Designing a minibinder for Cas2

The target is the CRISPR-associated endonuclease Cas2 from Phascolarctobacterium.

Target sequence: MQVIICYDVSDNKLRYKLVKHLEKIAVRVQLSVFKAELKPAEISKLDKYAKKLLHNGAKGNVLIYQVEQEFTRSEQNFLPEAFIVI

Starting binder sequence: GPSARLYIRIRLNPNVPPEERPERAAELRRVRQEVARQLQEAMRDKSIEEQIRIIQEYLERLARILGEGGYRVDYWTFYRKGNEYLILINLVQ

Folding the sequences together gives this model.
């Protein structure tokens, strides 16, 4: 299932750890936002990992948003830092 | 119908740390808050189909207004699950 993963982590070391984990399973679509295709078990595992990493919200938060519909109007040119969807 | 829940993220590329441009960070935070307020009001008691149209039309107007105000909208996307919406707005300057 398609998920959008948003995070808000101010600690640089924790944010770096989270980003490195996400880069293995997802594609960045915006600053602090990743998109992935995950099975329910993988979603649960990610949620548990994120909660452990961030002390259940004390050190930041991660939203894992399960998508039923997606809408976009402007898919103009990707900026040089944009990636082709894997 | 039930009230919509909105999650709105506005990002500027290239990103400048808020401490270097605190007035810009505050401006974008105010824009996000005003977008949320206006959409919640417009979407109140609307069907899902009407809510989707309201968001699309609002984002079209916002993209044009921001462009005229010195920001260029690179893209917007929004996602729905039930009565929850995640709205992403990516800006360049």
């Amino acid at each position: 299932m398609q998920v959008i993963i948003c995070y808000d982590v101010s600690d640089n070391k924790l944010r770096y750890k989270l980003v490195k984990h996400l880069e293995k399973i997802a594609v960045r679509v915006q600053l602090s936002v990743f998109k992935a295709e995950l099975k329910p078990a993988e979603i649960s595992k990610l949620d548990k990992y994120a909660k452990k990493l961030l002390h259940n919200g004390a050190k930041g938060n991660v939203l894992i948003y399960q998508v039923e519909q997606e809408f976009t109007r402007s898919e103009q040119n990707f900026l040089p830092e944009a990636f082709i969807v894997i | 119908g039930p009230s919509a829940r909105l999650y709105i993220r506005i990002r500027l590329n290239p990103n400048v740390p808020p401490e270097e441009r605190p007035e810009r960070a505050a401006e974008l935070r105010r824009v996000r808050q005003e977008v949320a307020r206006q959409l919640q009001e417009a979407m109140r008691d609307k069907s899902i189909e009407e809510q989707i149209r309201i968001i699309q039309e609002y984002l079209e107007r916002l993209a044009r207004i921001l462009g005229e105000g010195g920001y260029r909208v690179d893209y917007w996307t929004f996602y729905r699950k039930g009565n929850e919406y995640l709205i992403l707005i990516n800006l360049v300057q």

Every structure and binding outcome here is a computer prediction, not a measurement.

What happens when the binder takes on R11Q and K81W? Its Arg11 rests against target Gln30 and hydrogen-bonds to Ser32, while its Lys81 touches target Gln66 and Glu68 and hydrogen-bonds to Tyr65 and Gln66.

Prediction: The modelled interaction gets much stronger, and this mutant becomes the current lead. Gln11 lies against target Gln30 and Leu31, hydrogen-bonding to the Leu31 backbone, and Trp81 covers target Tyr65, Val67 and Glu68. The broad ring probably buries more nonpolar surface, though either change could supply the gain.

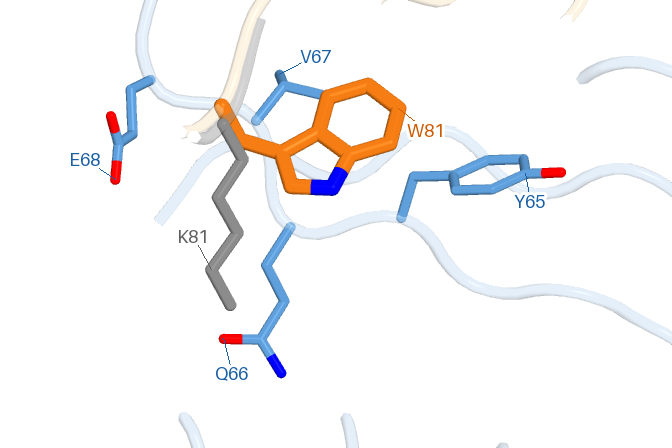
K81W beside target Tyr65, Gln66, Val67 and Glu68, with the old side chain gray, the new one orange and target residues blue. Only one of the repeated predictions is pictured each time, with dashes for its possible hydrogen bonds; the description keeps to bonds found in a majority of the models.

How does the current lead respond to F78M and L88M? Binder Phe78 meets target Phe71 through both packing and backbone pairing, and Leu88 touches target Gln30.

Prediction: The mutant ranks lower. Met78 keeps both kinds of contact, and Met88 reaches target Val29, Gln30 and Val33. Flexible methionines may cost more to hold still than the side chains they replace.

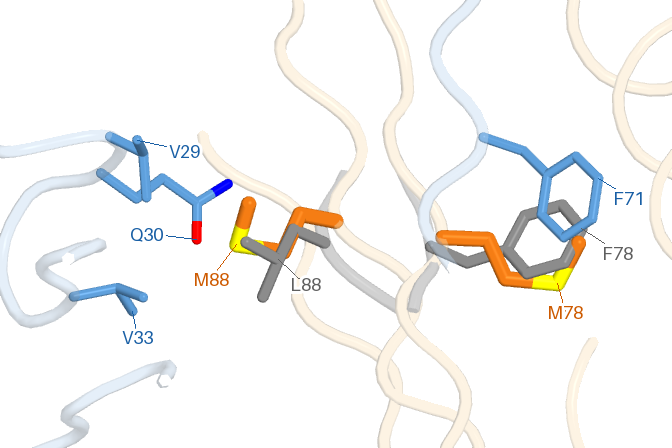
F78M and L88M with target Val29, Gln30, Val33 and Phe71.

What about Q11L with G82R? Binder Gln11 hydrogen-bonds to the backbone of target Leu31, and Gly82, in a loop, uses its own backbone to bond with target Glu68.

Prediction: This mutant is far less likely to bind, by the model, and cannot be placed reliably on the target. Leucine lacks glutamine's hydrogen-bonding amide, and the loop may need glycine's freedom, but no dependable contacts support either explanation.

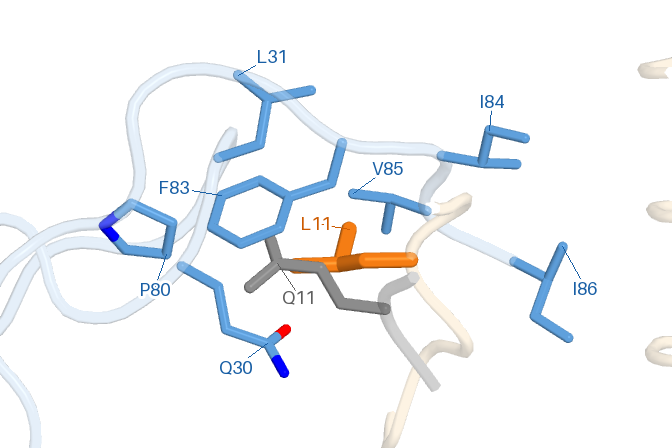
Q11L laid onto the earlier design's pose, near target Gln30, Leu31 and Phe83 through Ile86.

Where do R24N and F78Q take us? Arg24, in the binder's first helix, has no lasting target contact, while Phe78 on its second strand leans on target Phe71.

Prediction: The pair is predicted to diminish binding sharply. Gln78 retains backbone pairing with target Phe71 but stops packing against it. The binder shifts, and its Ile52 also leaves that ring, suggesting that a polar amide serves this hydrophobic cluster poorly.

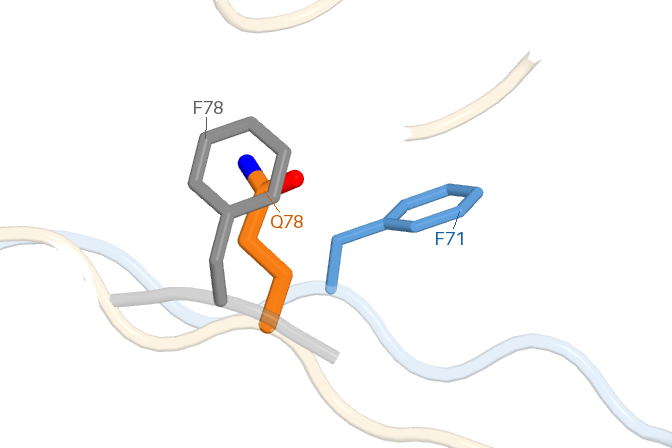
F78Q next to target Phe71.

What would you expect from Y79P and W81Q, both on the binder's second strand? Tyr79 sits against target Ile4, Val67 and Glu70, and Trp81 against target Tyr65, Val67 and Glu68.

Prediction: The mutant underperforms badly in silico, with no trustworthy bound arrangement. Two aromatic rings disappear at once, and proline probably distorts the strand that pairs with the target.

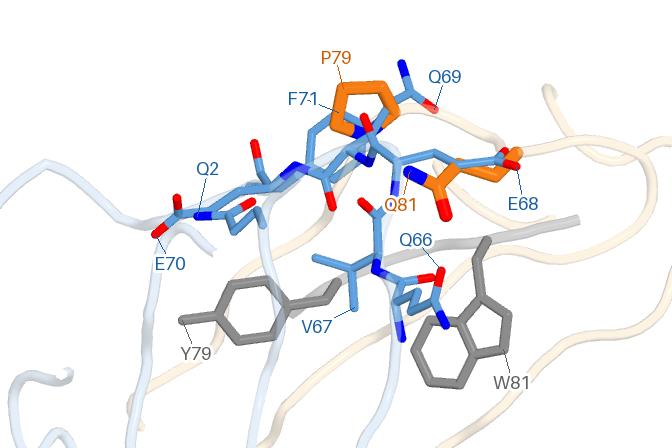
Y79P and W81Q superimposed on the earlier design's pose, with target Gln2 and Gln66 through Phe71.

How do A63G and L86G fare? Ala63, in the binder's second helix, only grazes target Arg73, while Leu86 on its third strand nestles against target Ile4 and Tyr65.

Prediction: The modelled interaction gets much weaker. Neither glycine keeps a steady target contact, and binder Tyr75 loses its hydrogen bond to target Val29. Removing leucine likely leaves a hydrophobic gap, and glycine may loosen both helix and strand.

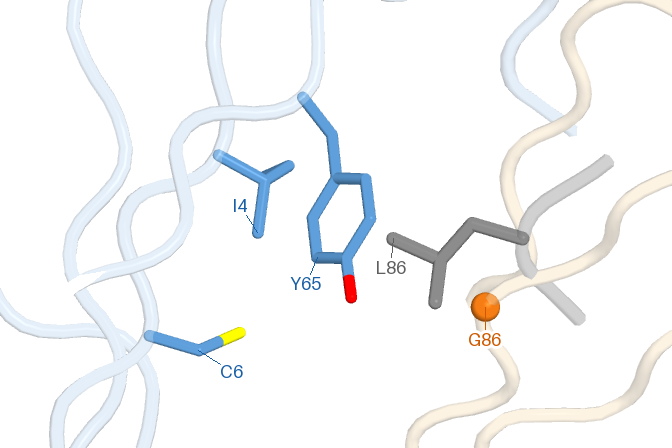
L86G with target Ile4, Cys6 and Tyr65.

What follows from N13D and Y79K? Binder Asn13 has no regular partner on the target, whereas Tyr79 contacts target Ile4, Val67 and Glu70.

Prediction: This mutant ranks far lower. Lys79 gains a salt bridge to target Glu70 and a hydrogen bond to Gln2, but leaves Ile4. The binder moves, and its Gln11 loses hold of target Gln30 and Leu31. The new charge pair apparently cannot repay the lost packing.

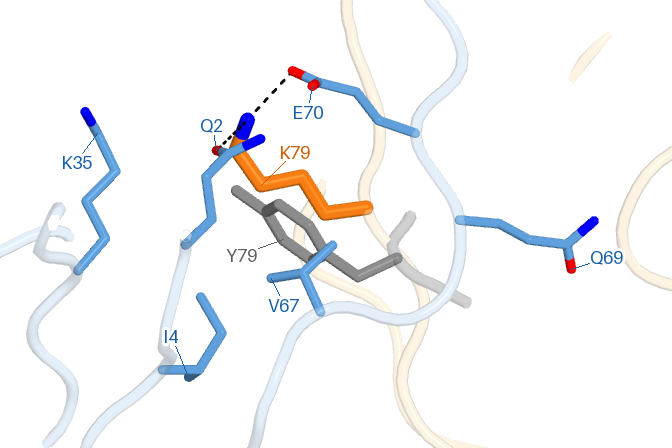
Y79K among target Gln2, Ile4, Val67 and Glu70.

Which way do P14F and I52Y move the design? Pro14 sits in a binder loop without steady target contact, and Ile52 reaches from the second helix to target Phe71.

Prediction: Binding becomes far less likely, by the model. Tyr52 touches target Gln69 as well as Phe71, but the binder is displaced and loses hydrogen bonds to target Leu31 and Arg73. The larger ring may crowd this spot, although losing proline could also matter.

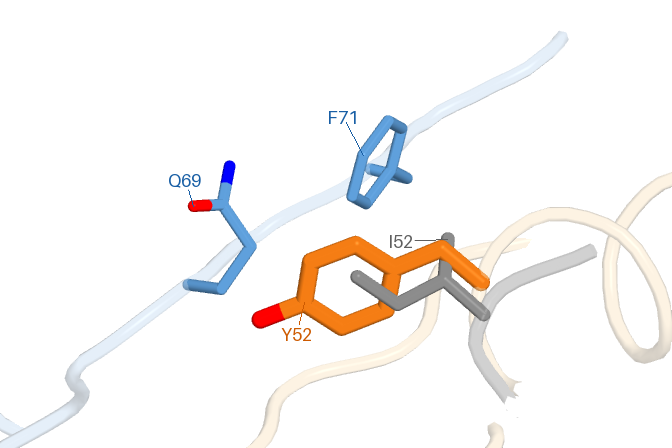
I52Y beside target Gln69 and Phe71.

What if T77V is combined with W81K, which restores the starting lysine? Binder Thr77 touches target Glu70, and Trp81 spans target Tyr65, Val67 and Glu68.

Prediction: The mutant underperforms the current lead in silico. In a shifted pose, Val77 adds target Thr72, while Lys81 recovers its original hydrogen bonds but gives up packing with target Tyr65 and Val67. This hints that the ring is worth more than those bonds, though T77V clouds the comparison.

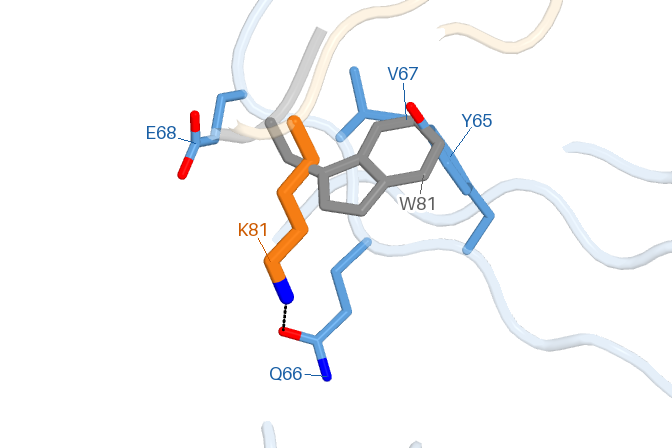
W81K with target Tyr65 through Glu68.

What do two new charges, I52R and G82D, do? Binder Ile52 rests on target Phe71, and the Gly82 backbone hydrogen-bonds to target Glu68.

Prediction: They are predicted to diminish binding. Arg52 still touches target Phe71, but Asp82 loses the backbone bond and brings its negative charge close to target Glu68. Repulsion is a plausible contributor.

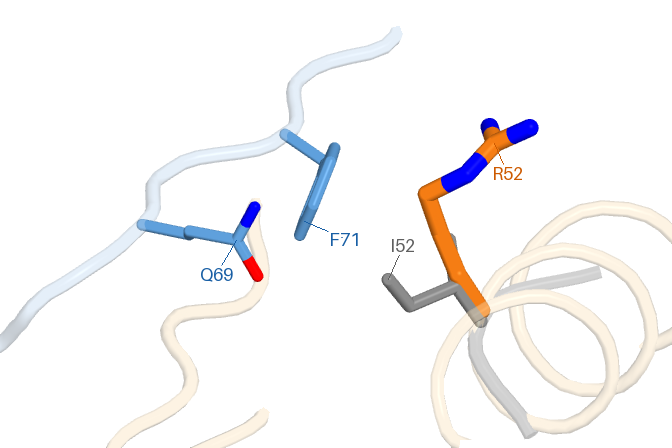
I52R near target Gln69 and Phe71.

And R21E with I52M? Arg21, in the binder's first helix, makes no persistent target contact, and Ile52 again starts against target Phe71.

Prediction: The modelled interaction gets weaker. Met52 reaches target Gln69 and Phe71, yet binder Val73 and Trp76 lose contacts with target Arg73 and Thr72, respectively. Compact, branched isoleucine may seat the nearby strand better, though the charge reversal could contribute.

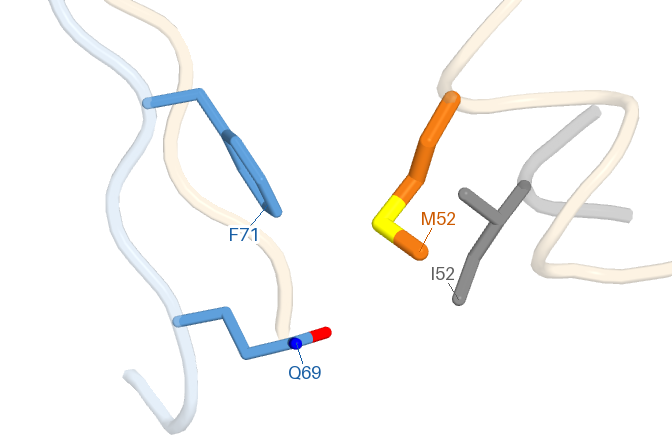
I52M with target Gln69 and Phe71.

How would you call Y7Q with E23A? In the current lead, Tyr7 on the first strand lies against target Tyr65, while Glu23 in the first helix has no steady target partner.

Prediction: This mutant ranks higher, and both changes carry forward. Gln7 hydrogen-bonds to target Tyr65, so an amide may suit that tyrosine's hydroxyl better than a ring does. Ala23 remains off the interface but could help by favoring the helix.

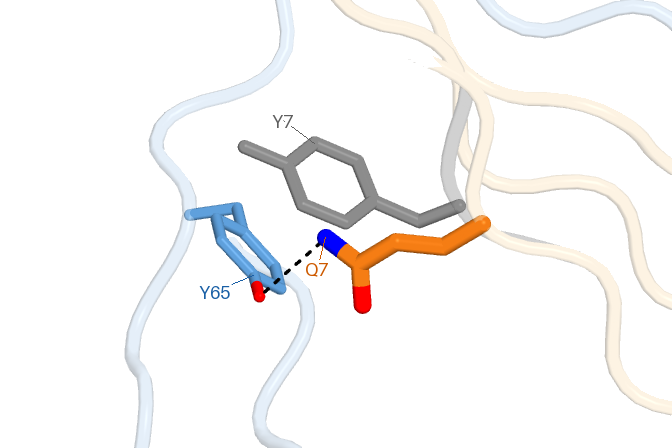
Y7Q beside target Tyr65.

What comes of P14V and L88F? Binder Pro14 now touches target Ala82, and Leu88 sits against target Gln30.

Prediction: The mutant is less likely to bind, by the model. Val14 pairs with the backbone of target Ile84, and Phe88 adds target Val33. However, binder Gln7 loses its bond to target Tyr65, and Arg9 leaves target Cys6 and Val33. The new contacts may displace more useful ones.

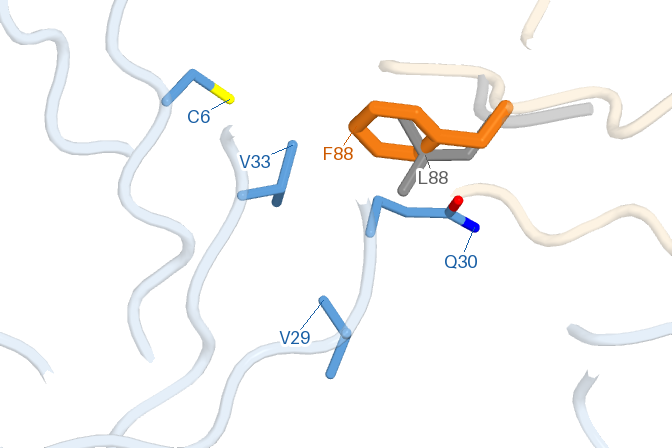
L88F among target Cys6, Val29, Gln30 and Val33.

Where do R32M and R80K land? Binder Arg32 touches target Ile86 and bonds to its backbone. Binder Arg80 pairs with the backbone of target Glu68 and Gln69, adding a salt bridge to the former and a hydrogen bond to the latter.

Prediction: The pair ranks lower than the current lead. Met32 loses steady contact, and Lys80 keeps only the backbone pairing. Positive charge alone seems insufficient to replace arginine's reach and multiple hydrogen-bond donors.

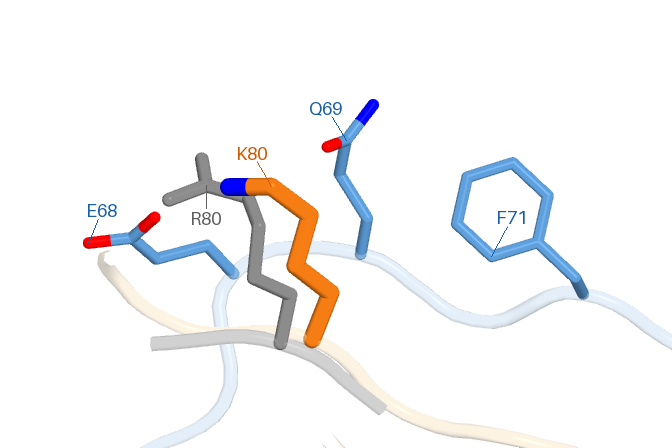
R80K with target Glu68, Gln69 and Phe71.

What is your guess for Y75W with E84D? Binder Tyr75 hydrogen-bonds to the backbone of target Val29 and touches Ser74, while binder Glu84 has no stable target contact.

Prediction: These changes are predicted to boost binding, and the mutant becomes the current lead. Trp75 lies across target Val29 and Gln30, and Asp84 stays without a partner. The broader packing probably outweighs the lost hydrogen bonds, both tyrosine's and one from binder Asn90 to target Gln30, though neither change is tested alone.

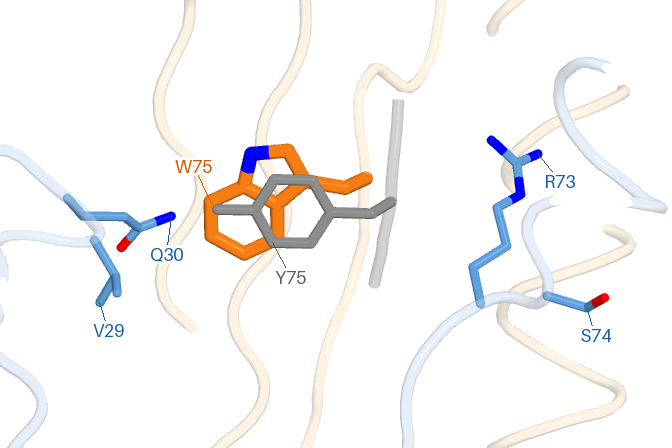
Y75W near target Val29, Gln30, Arg73 and Ser74.

How about W76S and W81H? Binder Trp76 rests on target Thr72 and Arg73, pairing with the latter's backbone, and Trp81 covers target Tyr65, Val67 and Glu68.

Prediction: In silico, the mutant underperforms by a wide margin. Ser76 retains only backbone pairing, and His81 hydrogen-bonds to target Gln66 and Glu68 but leaves Val67. Again, polar bonds appear to be poor compensation for large buried rings.

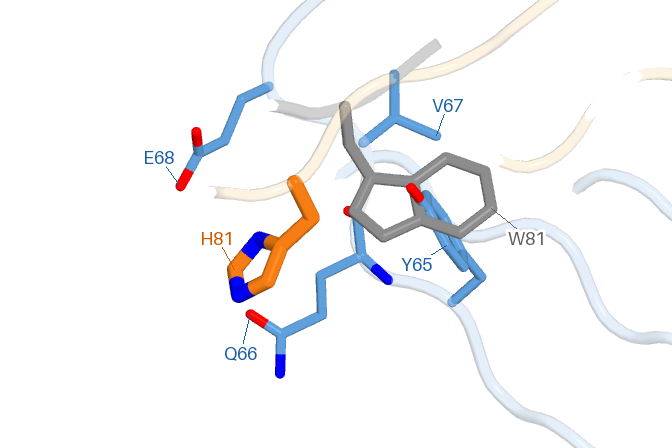
W81H beside target Tyr65 through Glu68.

What results from Y79F and G82S? Binder Tyr79 touches target Ile4, Val67 and Glu70, now also hydrogen-bonding to Glu70, and the Gly82 backbone bonds to target Glu68.

Prediction: The mutant ranks far lower, and its position on the target is uncertain. The missing hydroxyl or a less flexible loop could be responsible, but there are no reliable contacts to decide between them.

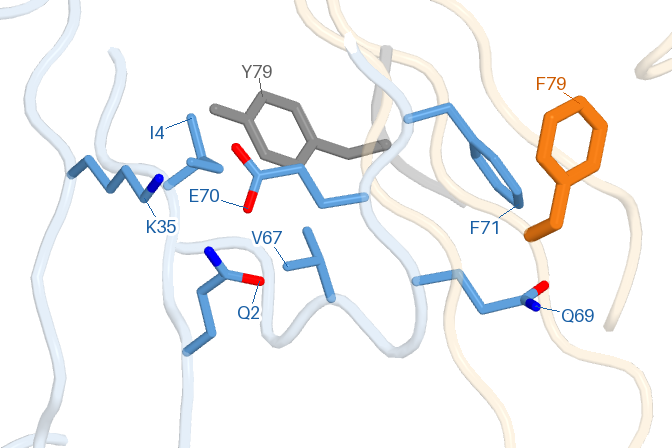
Y79F laid onto the earlier design's pose, with target Ile4, Val67 and Glu70 among its neighbors.

The best design overall carries Y7Q, R11Q, E23A, Y75W, K81W and E84D. It far outperforms the start in silico, and its interface is predicted with confidence.

Final binder sequence: GPSARLQIRIQLNPNVPPEERPARAAELRRVRQEVARQLQEAMRDKSIEEQIRIIQEYLERLARILGEGGYRVDWWTFYRWGNDYLILINLVQ

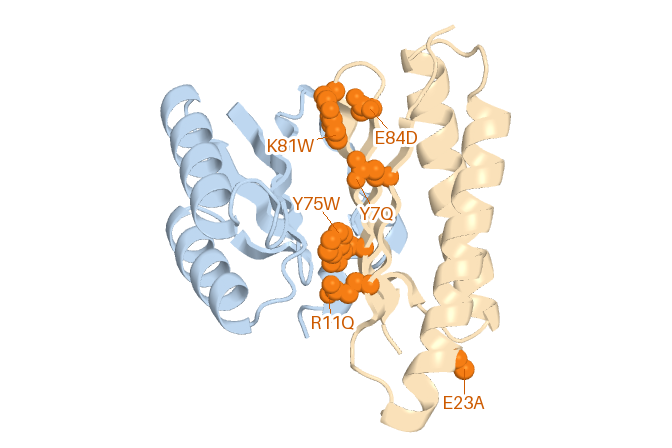
The final complex, with the target pale blue, the binder pale orange and side chains that differ from the start as orange spheres.

So what does this target want? Because the changes come in pairs, preferences at single positions remain inferences. The predictions favor a binder strand whose residues 76, 78 and 80 pair with the target backbone between Glu68 and Arg73. Along it they favor large side chains: Trp75 on target Val29 and Gln30, Trp76 on target Thr72 and Arg73, Phe78 on target Phe71, Tyr79 on target Ile4, Val67 and Glu70, and Trp81 on target Tyr65 and Val67, with Arg80 bridging to target Glu68.

Around that strand, the predictions favor hydrogen-bonding glutamines at binder positions 7 and 11, branched hydrophobic residues at 52, 86 and 88, and glycine at 82. They disfavor proline in the pairing strand, negative charge beside target Glu68, bulkier or longer residues at binder positions 52 and 88, and trading the pairing strand's aromatic rings for smaller or more polar side chains.